# Swaps in a minibinder against a DUF4440 domain-containing protein

The target is a DUF4440 domain-containing protein from Lactobacillales.

Target sequence: MMTIQETSQAIKEAILANDMTAVDYLVADNARFVHMGITFDKASEFEVFNTKKFIYKSIEVAKESVEDYGNTAIIYRKLKLTAVVNGNEVTNPFVVSEVFTRQSGDSWQMVASTYTRIAADFDDYQLL

Starting binder sequence: SKKEKEENEELLQYLKDQLAYLSFLMSAFLKMSKKRGEDGKFSPEDKEQLKFAEEEANALEEEIKEVQKKQ

Co-folded model of the target and the binder:
Amino acid sequence: MMTIQETSQAIKEAILANDMTAVDYLVADNARFVHMGITFDKASEFEVFNTKKFIYKSIEVAKESVEDYGNTAIIYRKLKLTAVVNGNEVTNPFVVSEVFTRQSGDSWQMVASTYTRIAADFDDYQLL
Amino acid sequence: SKKEKEENEELLQYLKDQLAYLSFLMSAFLKMSKKRGEDGKFSPEDKEQLKFAEEEANALEEEIKEVQKKQ
């Protein structure tokens, strides 16, 4: 039985390994993924990774905050994402939120994530 | 100054990296929108999402132009 943080870590590790089958298990079927204001459903999000034209290389977390509301939890992270996008390696600073709901048996599934770019100086940006 | 030029170059690279990320996402969204749409036409919901993304991309392009003018 995984905690919220263990569930989130497993998703990150699976994405970094491009193992979308492992991600599928931890993400709700009706999940929504927002990237810089663009909303993807689960099938569309998975297709983005399955094309291999978008590959996560590293996720460097500077700060993390977990908000546990009982049956719902949210993890906020200030991070830099290094990814290969159409063969070009780019590094982008984000505030990322991940929303989880408790399932039967005290397990968690992600129901939403949001990547918001940090327009200000990364070091000066205060997460919470 | 030399410091200001270095800061502008870092900002320029940051903006270009953000635009590259957003441009890829727009292309991916466009492809999936065409699969959902009838006869290759966008739904009203998908048109609105694409419009917001285009506005963000335009804003990034304008920021890039402004930083380039300072060089």
């Amino acid at each position: 039985m995984m905690t919220i943080q263990e569930t989130s870590q497993a998703i990150k590790e699976a994405i970094l390994a491009n193992d979308m089958t492992a991600v599928d298990y931890l993400v709700a079927d009706n999940a929504r993924f927002v990237h810089m204001g663009i909303t993807f459903d689960k099938a569309s999000e998975f297709e983005v990774f399955n094309t291999k034209k978008f590959i996560y290389k590293s996720i460097e977390v500077a700060k993390e905050s977990v908000e546990d509301y009982g049956n719902t939890a949210i993890i906020y992270r200030k991070l830099k994402l290094t990814a290969v996008v159409n063969g070009n390696e780019v590094t982008n600073p984000f505030v990322v939120s991940e929303v989880f709901t408790r399932q039967s048996g005290d397990s968690w599934q992600m129901v939403a994530s949001t990547y918001t770019r940090i327009a200000a100086d990364f070091d000066d940006y205060q997460l919470l | 100054s030399k410091k200001e030029k270095e800061e502008n170059e870092e900002l320029l690279q940051y903006l270009k990296d953000q635009l590259a990320y957003l441009s890829f996402l727009m292309s991916a969204f466009l492809k999936m929108s065409k699969k959902r749409g009838e006869d290759g036409k966008f739904s009203p919901e998908d048109k609105e999402q694409l419009k917001f993304a285009e506005e963000e991309a335009n804003a990034l392009e304008e920021e890039i132009k402004e930083v380039q003018k300072k060089q």

Every structure and binding outcome here is a computed prediction, with nothing measured.

1. Does D17T make the binder–target association less stable? Yes, it is predicted to become far less stable. In the binder's first helix, D17 rests against target V90 and hydrogen-bonds to the backbone of target T91. Threonine's branched side chain may fit poorly here, but the mutant cannot be placed reliably enough to tell. The starting binder remains the working design.

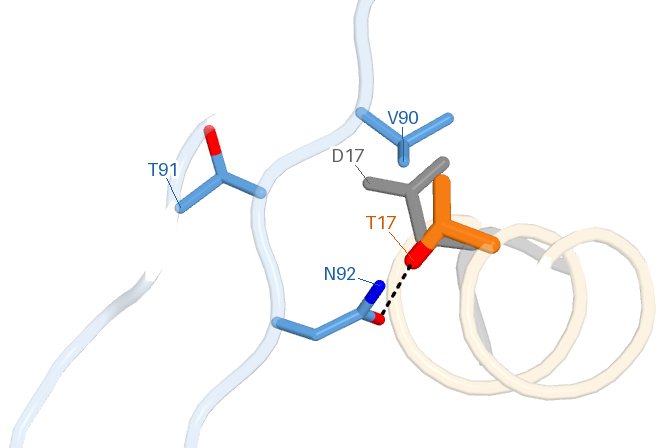
D17T beside target V90, T91 and N92, with the old side chain gray, the new one orange and target residues blue. Here and below, any dashes link polar atoms that lie close in one sampled model; the text follows the consensus of the predictions, so the two can differ.

2. Does L25P leave the binder's affinity intact? No, predicted affinity drops sharply. Binder L25 lies against target H35 and F40, while the mutant's position on the target is uncertain. Proline lacks the backbone NH that a helix needs, so it probably distorts the main binding helix. L25 stays.

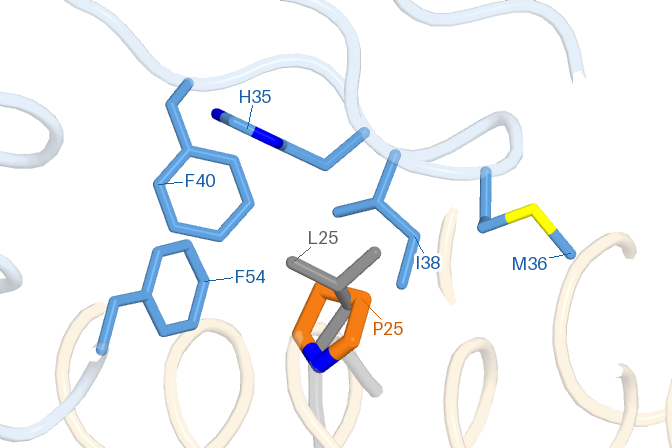
L25P near target H35, M36, I38, F40 and F54.

3. Predict the consequence of E10K/F24Y for target engagement. Probably no change. Binder position 10 has no lasting contact with either side chain. Y24 keeps the ring's contacts with target V48, K53, F54 and V85, loses target N86, and hydrogen-bonds to target T51 and the V48 backbone. These bonds may only repay the cost of taking a hydroxyl out of water. Neither swap is kept.

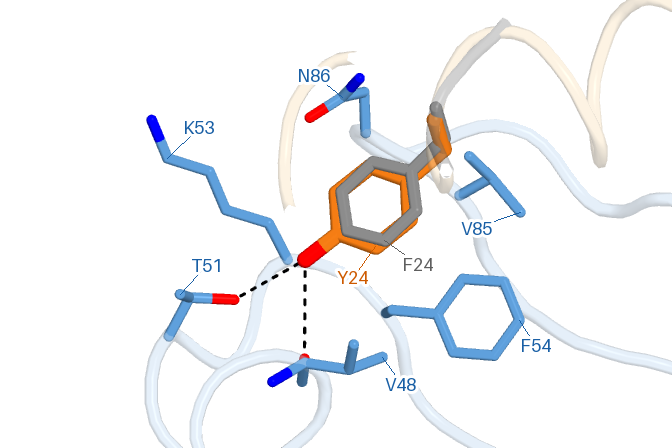
F24Y among target V48, T51, K53, F54, V85 and N86.

4. Is it true that D17S/Q49D would leave binding unaffected? No, binding is predicted to drop. Binder S17 still touches target V90 but lacks the bond to the target T91 backbone. In the binder's second helix, Q49 hydrogen-bonds to the backbone of target T39, whereas the shorter D49 only grazes that region. Either loss could matter, and both swaps are discarded.

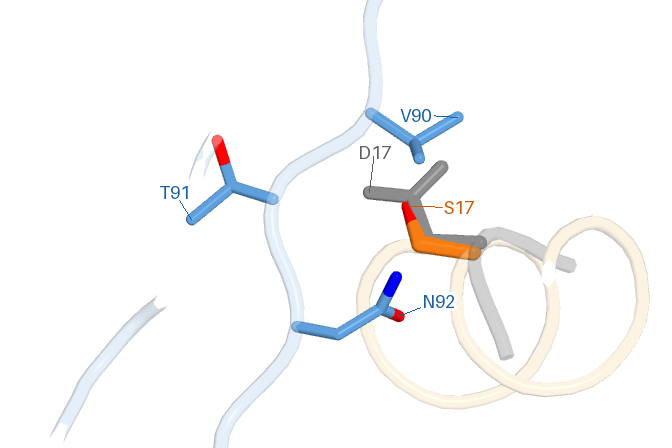
D17S beside target V90, T91 and N92.

5. Does L30K make the association less stable? No, it is predicted to become more stable. Neither leucine nor lysine at this first-helix position holds a contact with the target, so the contacts do not explain the gain. Lysine may simply suit a water-facing site better. L30K enters the working design.

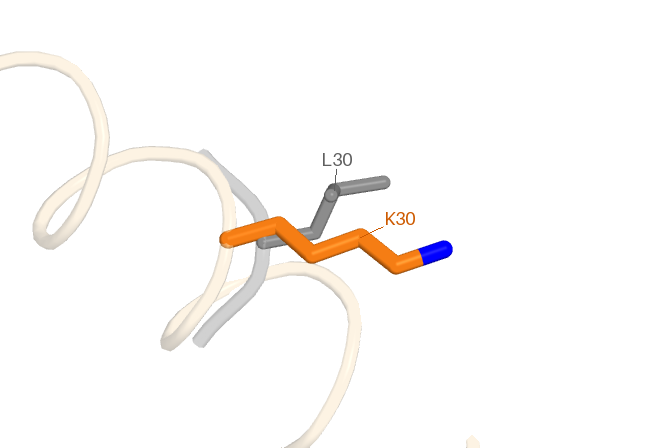
L30K, with no target residue near enough to draw.

6. Does D17L/F24D leave affinity intact? No, predicted affinity drops. Binder L17 keeps target V90 but loses the hydrogen bonds to target T91 and N92. D24 gives up the ring's contacts with target K53 and F54 and bonds to target N88, while binder Y21 loses its bond to target H35. A small charged group seems a poor substitute for a ring on this largely nonpolar patch, though the swaps' effects cannot be separated. Neither is kept.

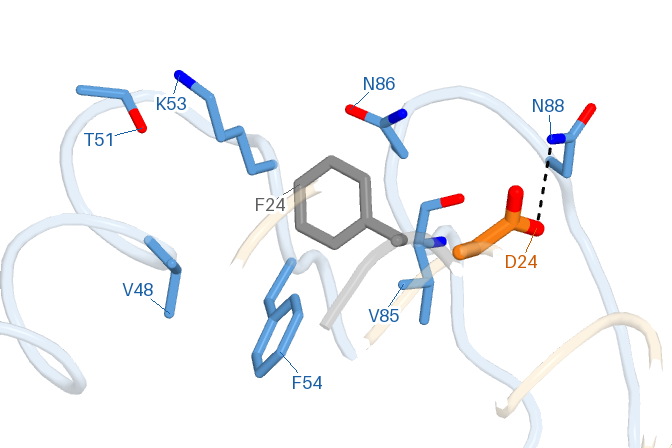
F24D near target V48, T51, K53, F54, V85, N86 and N88.

7. Predict the consequence of A28V/E61K for engagement. Probably much stronger engagement. Binder A28 hardly reaches the target, whereas V28 sits against target E47 and V48. Nearby, binder K31 gains a salt bridge to target E47, binder M32 reaches target A43, and binder F24 reaches target T51. Valine plausibly fills a gap, but position 61 in the second helix, though it holds no target contact, could contribute through its reversed charge. Both swaps join the working design.

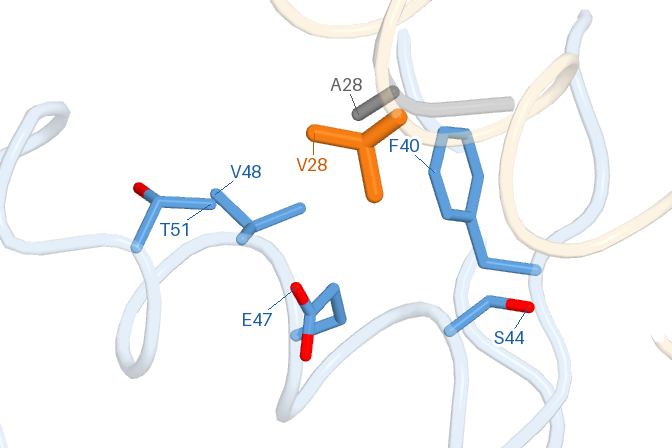
A28V near target F40, S44, E47, V48 and T51.

8. Is it true that Y14F/Q18D would leave binding unaffected? No, predicted binding falls steeply. Binder Y14 hydrogen-bonds to target R117 and the target I118 backbone, but F14, lacking the hydroxyl, keeps only a backbone bond to R117. D18 forms a salt bridge with target R117, yet binder positions 17 and 18 lose their bonds to target T91 and N92. The new charge pair apparently cannot replace this network, and both swaps are dropped.

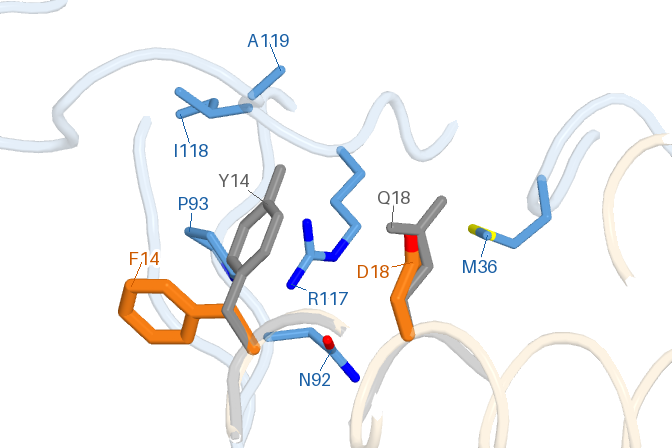
Y14F/Q18D near target M36, N92, P93, R117, I118 and A119.

9. Does V28W/F29L make the association less stable? Yes, the modelled association is less stable. Binder W28 adds contacts with target F40, K53 and the S44 backbone, and L29 keeps phenylalanine's partners, target I38 and F40. Farther along the helix, however, binder Y14 loses its bonds to target R117 and I118 and moves toward target K80. The bulky tryptophan may push the helix out of place, though F29L could share the blame. The working design is unchanged.

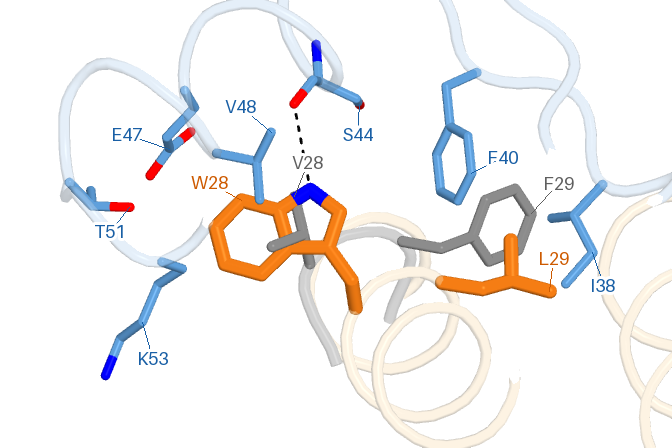
V28W/F29L near target I38, F40, S44, E47, V48, T51 and K53.

10. Does A20L/L25I leave affinity intact? Yes, predicted affinity is about the same. Binder L20 reaches target V90, which alanine only brushes, and I25 keeps leucine's contacts with target H35, F40 and V48. Binder D17 loses its backbone bond to target N92, so small gains and losses may cancel. Neither swap is carried forward.

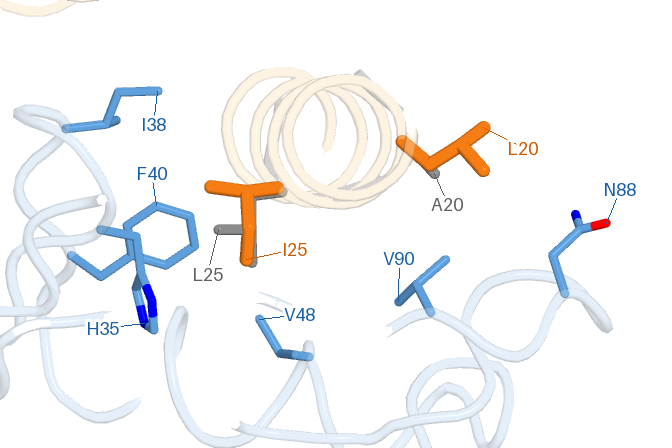
A20L/L25I near target H35, I38, F40, V48, N88 and V90.

11. Predict the consequence of Q18D alone for engagement. Probably weaker engagement. Binder D18 turns glutamine's hydrogen bond with target R117 into a salt bridge, but binder Y21 loses packing against target H35, and binder L25 against target V48. The shorter, charged side chain may seat the helix less well. The drop is smaller than in mutant 8, suggesting that Y14F adds its own cost there. Q18 stays.

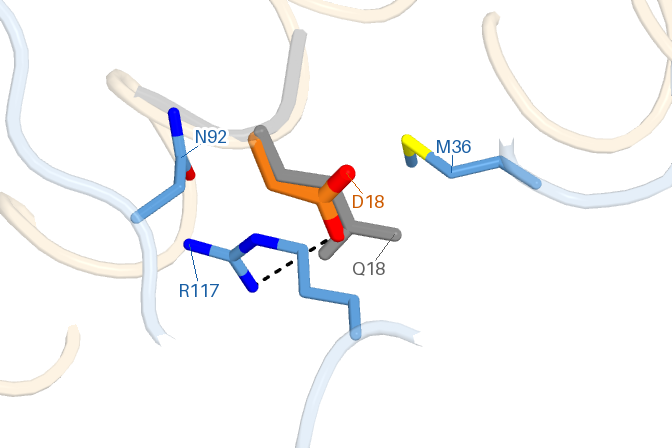
Q18D beside target M36, N92 and R117.

12. Is it true that D17E/Y21F would leave binding unaffected? No, binding is expected to drop. The longer binder E17 touches target V90 without bonding to target T91 or N92. F21 has no hydroxyl to bond with target H35, and it also loses contact with target N92 and F94. Either swap could loosen this part of the interface, and neither is kept.

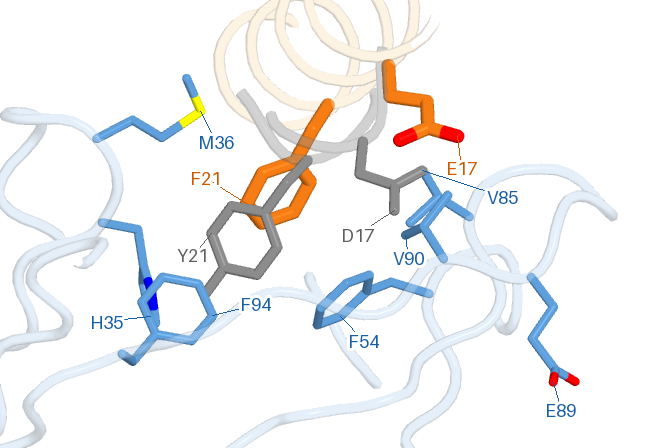
D17E/Y21F near target H35, M36, F54, V85, E89, V90 and F94.

13. Does D17Q make the association less stable? Yes, predicted stability falls. Like glutamate and leucine, binder Q17 keeps only target V90, losing both the bond to target T91 and the backbone bond to target N92. A larger side chain may hold the helix away from this target strand. D17 stays.

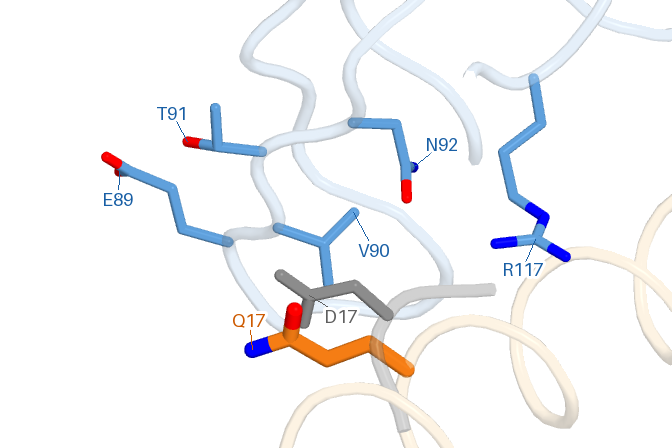
D17Q near target E89, V90, T91, N92 and R117.

14. Does L25F/M26I leave affinity intact? No, predicted affinity actually increases. Binder F25 keeps target H35, F40 and V48 and adds target F54, while position 26 only skims target I38 before and after. Binder V28 also gains target F40, although binder Y14 loses its bond to target R117. A ring filling this aromatic pocket is the likelier cause, but the swaps are not tested separately. Both enter the working design.

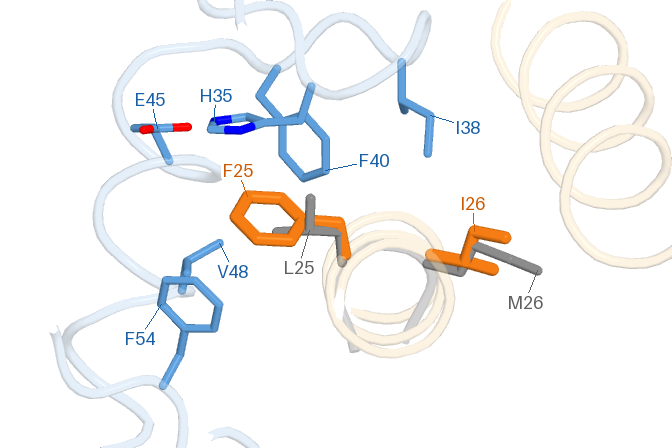
L25F/M26I near target H35, I38, F40, E45, V48 and F54.

15. Predict the consequence of F29Y for engagement. Probably no change. Binder Y29 lies against target I38 and F40 just as phenylalanine does. Its hydroxyl finds no target partner and presumably points into water. F29 stays.

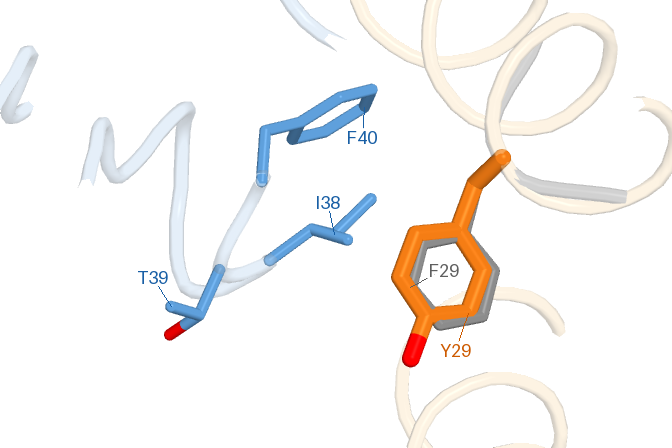
F29Y beside target I38, T39 and F40.

16. Is it true that F29H would leave binding unaffected? Yes, predicted binding is essentially unaffected. The smaller, more polar binder H29 keeps target F40 and loses target I38, while binder K31 settles against target E47. A ring beside target F40 seems sufficient here. The swap is not kept.

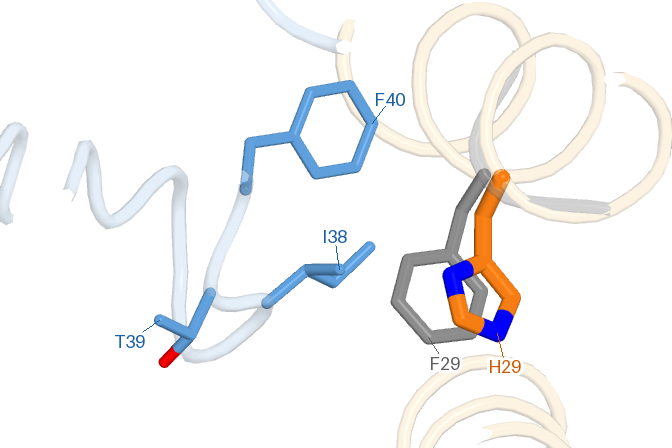
F29H beside target I38, T39 and F40.

17. Does D17G make the association less stable? No, predicted stability is about the same. Binder G17 loses target V90 and T91 but keeps the backbone bond to target N92. Aspartate's side-chain bond therefore looks dispensable, and the costs of threonine and glutamine may instead reflect poor fit where the backbone needs to come close. D17 is retained.

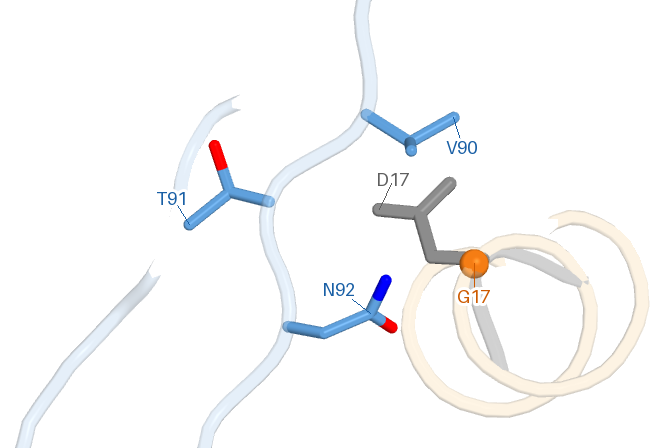
D17G beside target V90, T91 and N92.

18. Does D17S/Q18R leave affinity intact? No, predicted affinity drops. Binder S17 keeps only the backbone bond to target N92. R18 still touches target M36 and R117 but loses glutamine's bonds to target N92, and binder Y14 loses target P93 and I118. Since glycine at 17 is tolerated with the same lone bond, the positive R18 beside target R117 is the likelier cause, though serine is not cleared. Neither swap is kept.

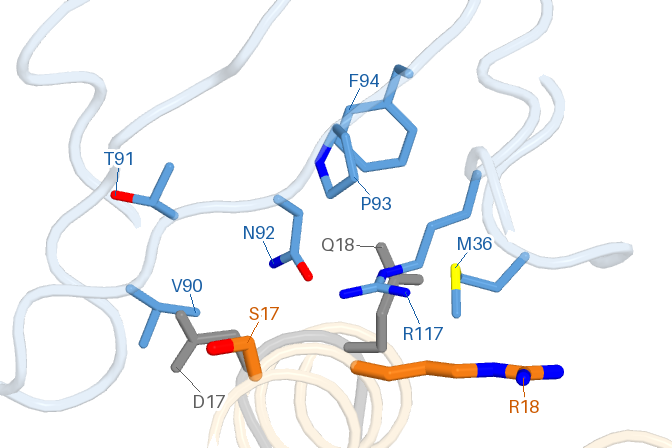
D17S/Q18R near target M36, V90, T91, N92, P93, F94 and R117.

The best design is mutant 14, which carries L25F/M26I/A28V/L30K/E61K. It is predicted to bind far better than the starting binder, with a confidently modelled interface.

Final binder sequence: SKKEKEENEELLQYLKDQLAYLSFFISVFKKMSKKRGEDGKFSPEDKEQLKFAEEEANALKEEIKEVQKKQ

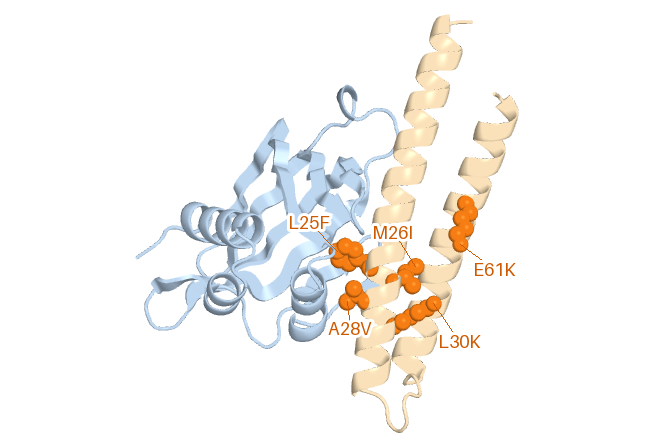
The final complex, with the target pale blue, the binder pale orange and the side chains that differ from the start as orange spheres.

The predictions favor a binder whose first helix carries most of the interface, with a nonpolar middle. They favor rings at binder positions 24 and 25 against target V48 and F54, with phenylalanine at 25 also meeting target H35 and F40. Position 28 appears to suit a compact valine, and position 29 accepts phenylalanine, tyrosine or histidine. Lysine is favored at binder position 30, away from the target.

Toward the start of that helix, the predictions favor keeping polar partners: binder Y14 for the target I118 backbone, binder Q18 for target N92 and binder Y21 for target H35. Position 17 does best as aspartate or glycine. Farther along, the final model pairs binder K31 with target E47, binder R36 with target D41 and S44, and second-helix Q49 and E56 with target T39 and R117, respectively.

The predictions disfavor proline at binder position 25, threonine or glutamine at 17, and aspartate at 18. Less certainly, because these come only in paired swaps, they disfavor arginine at 18, aspartate at 24 or 49, tryptophan at 28, and removing the hydroxyl at 14 or 21.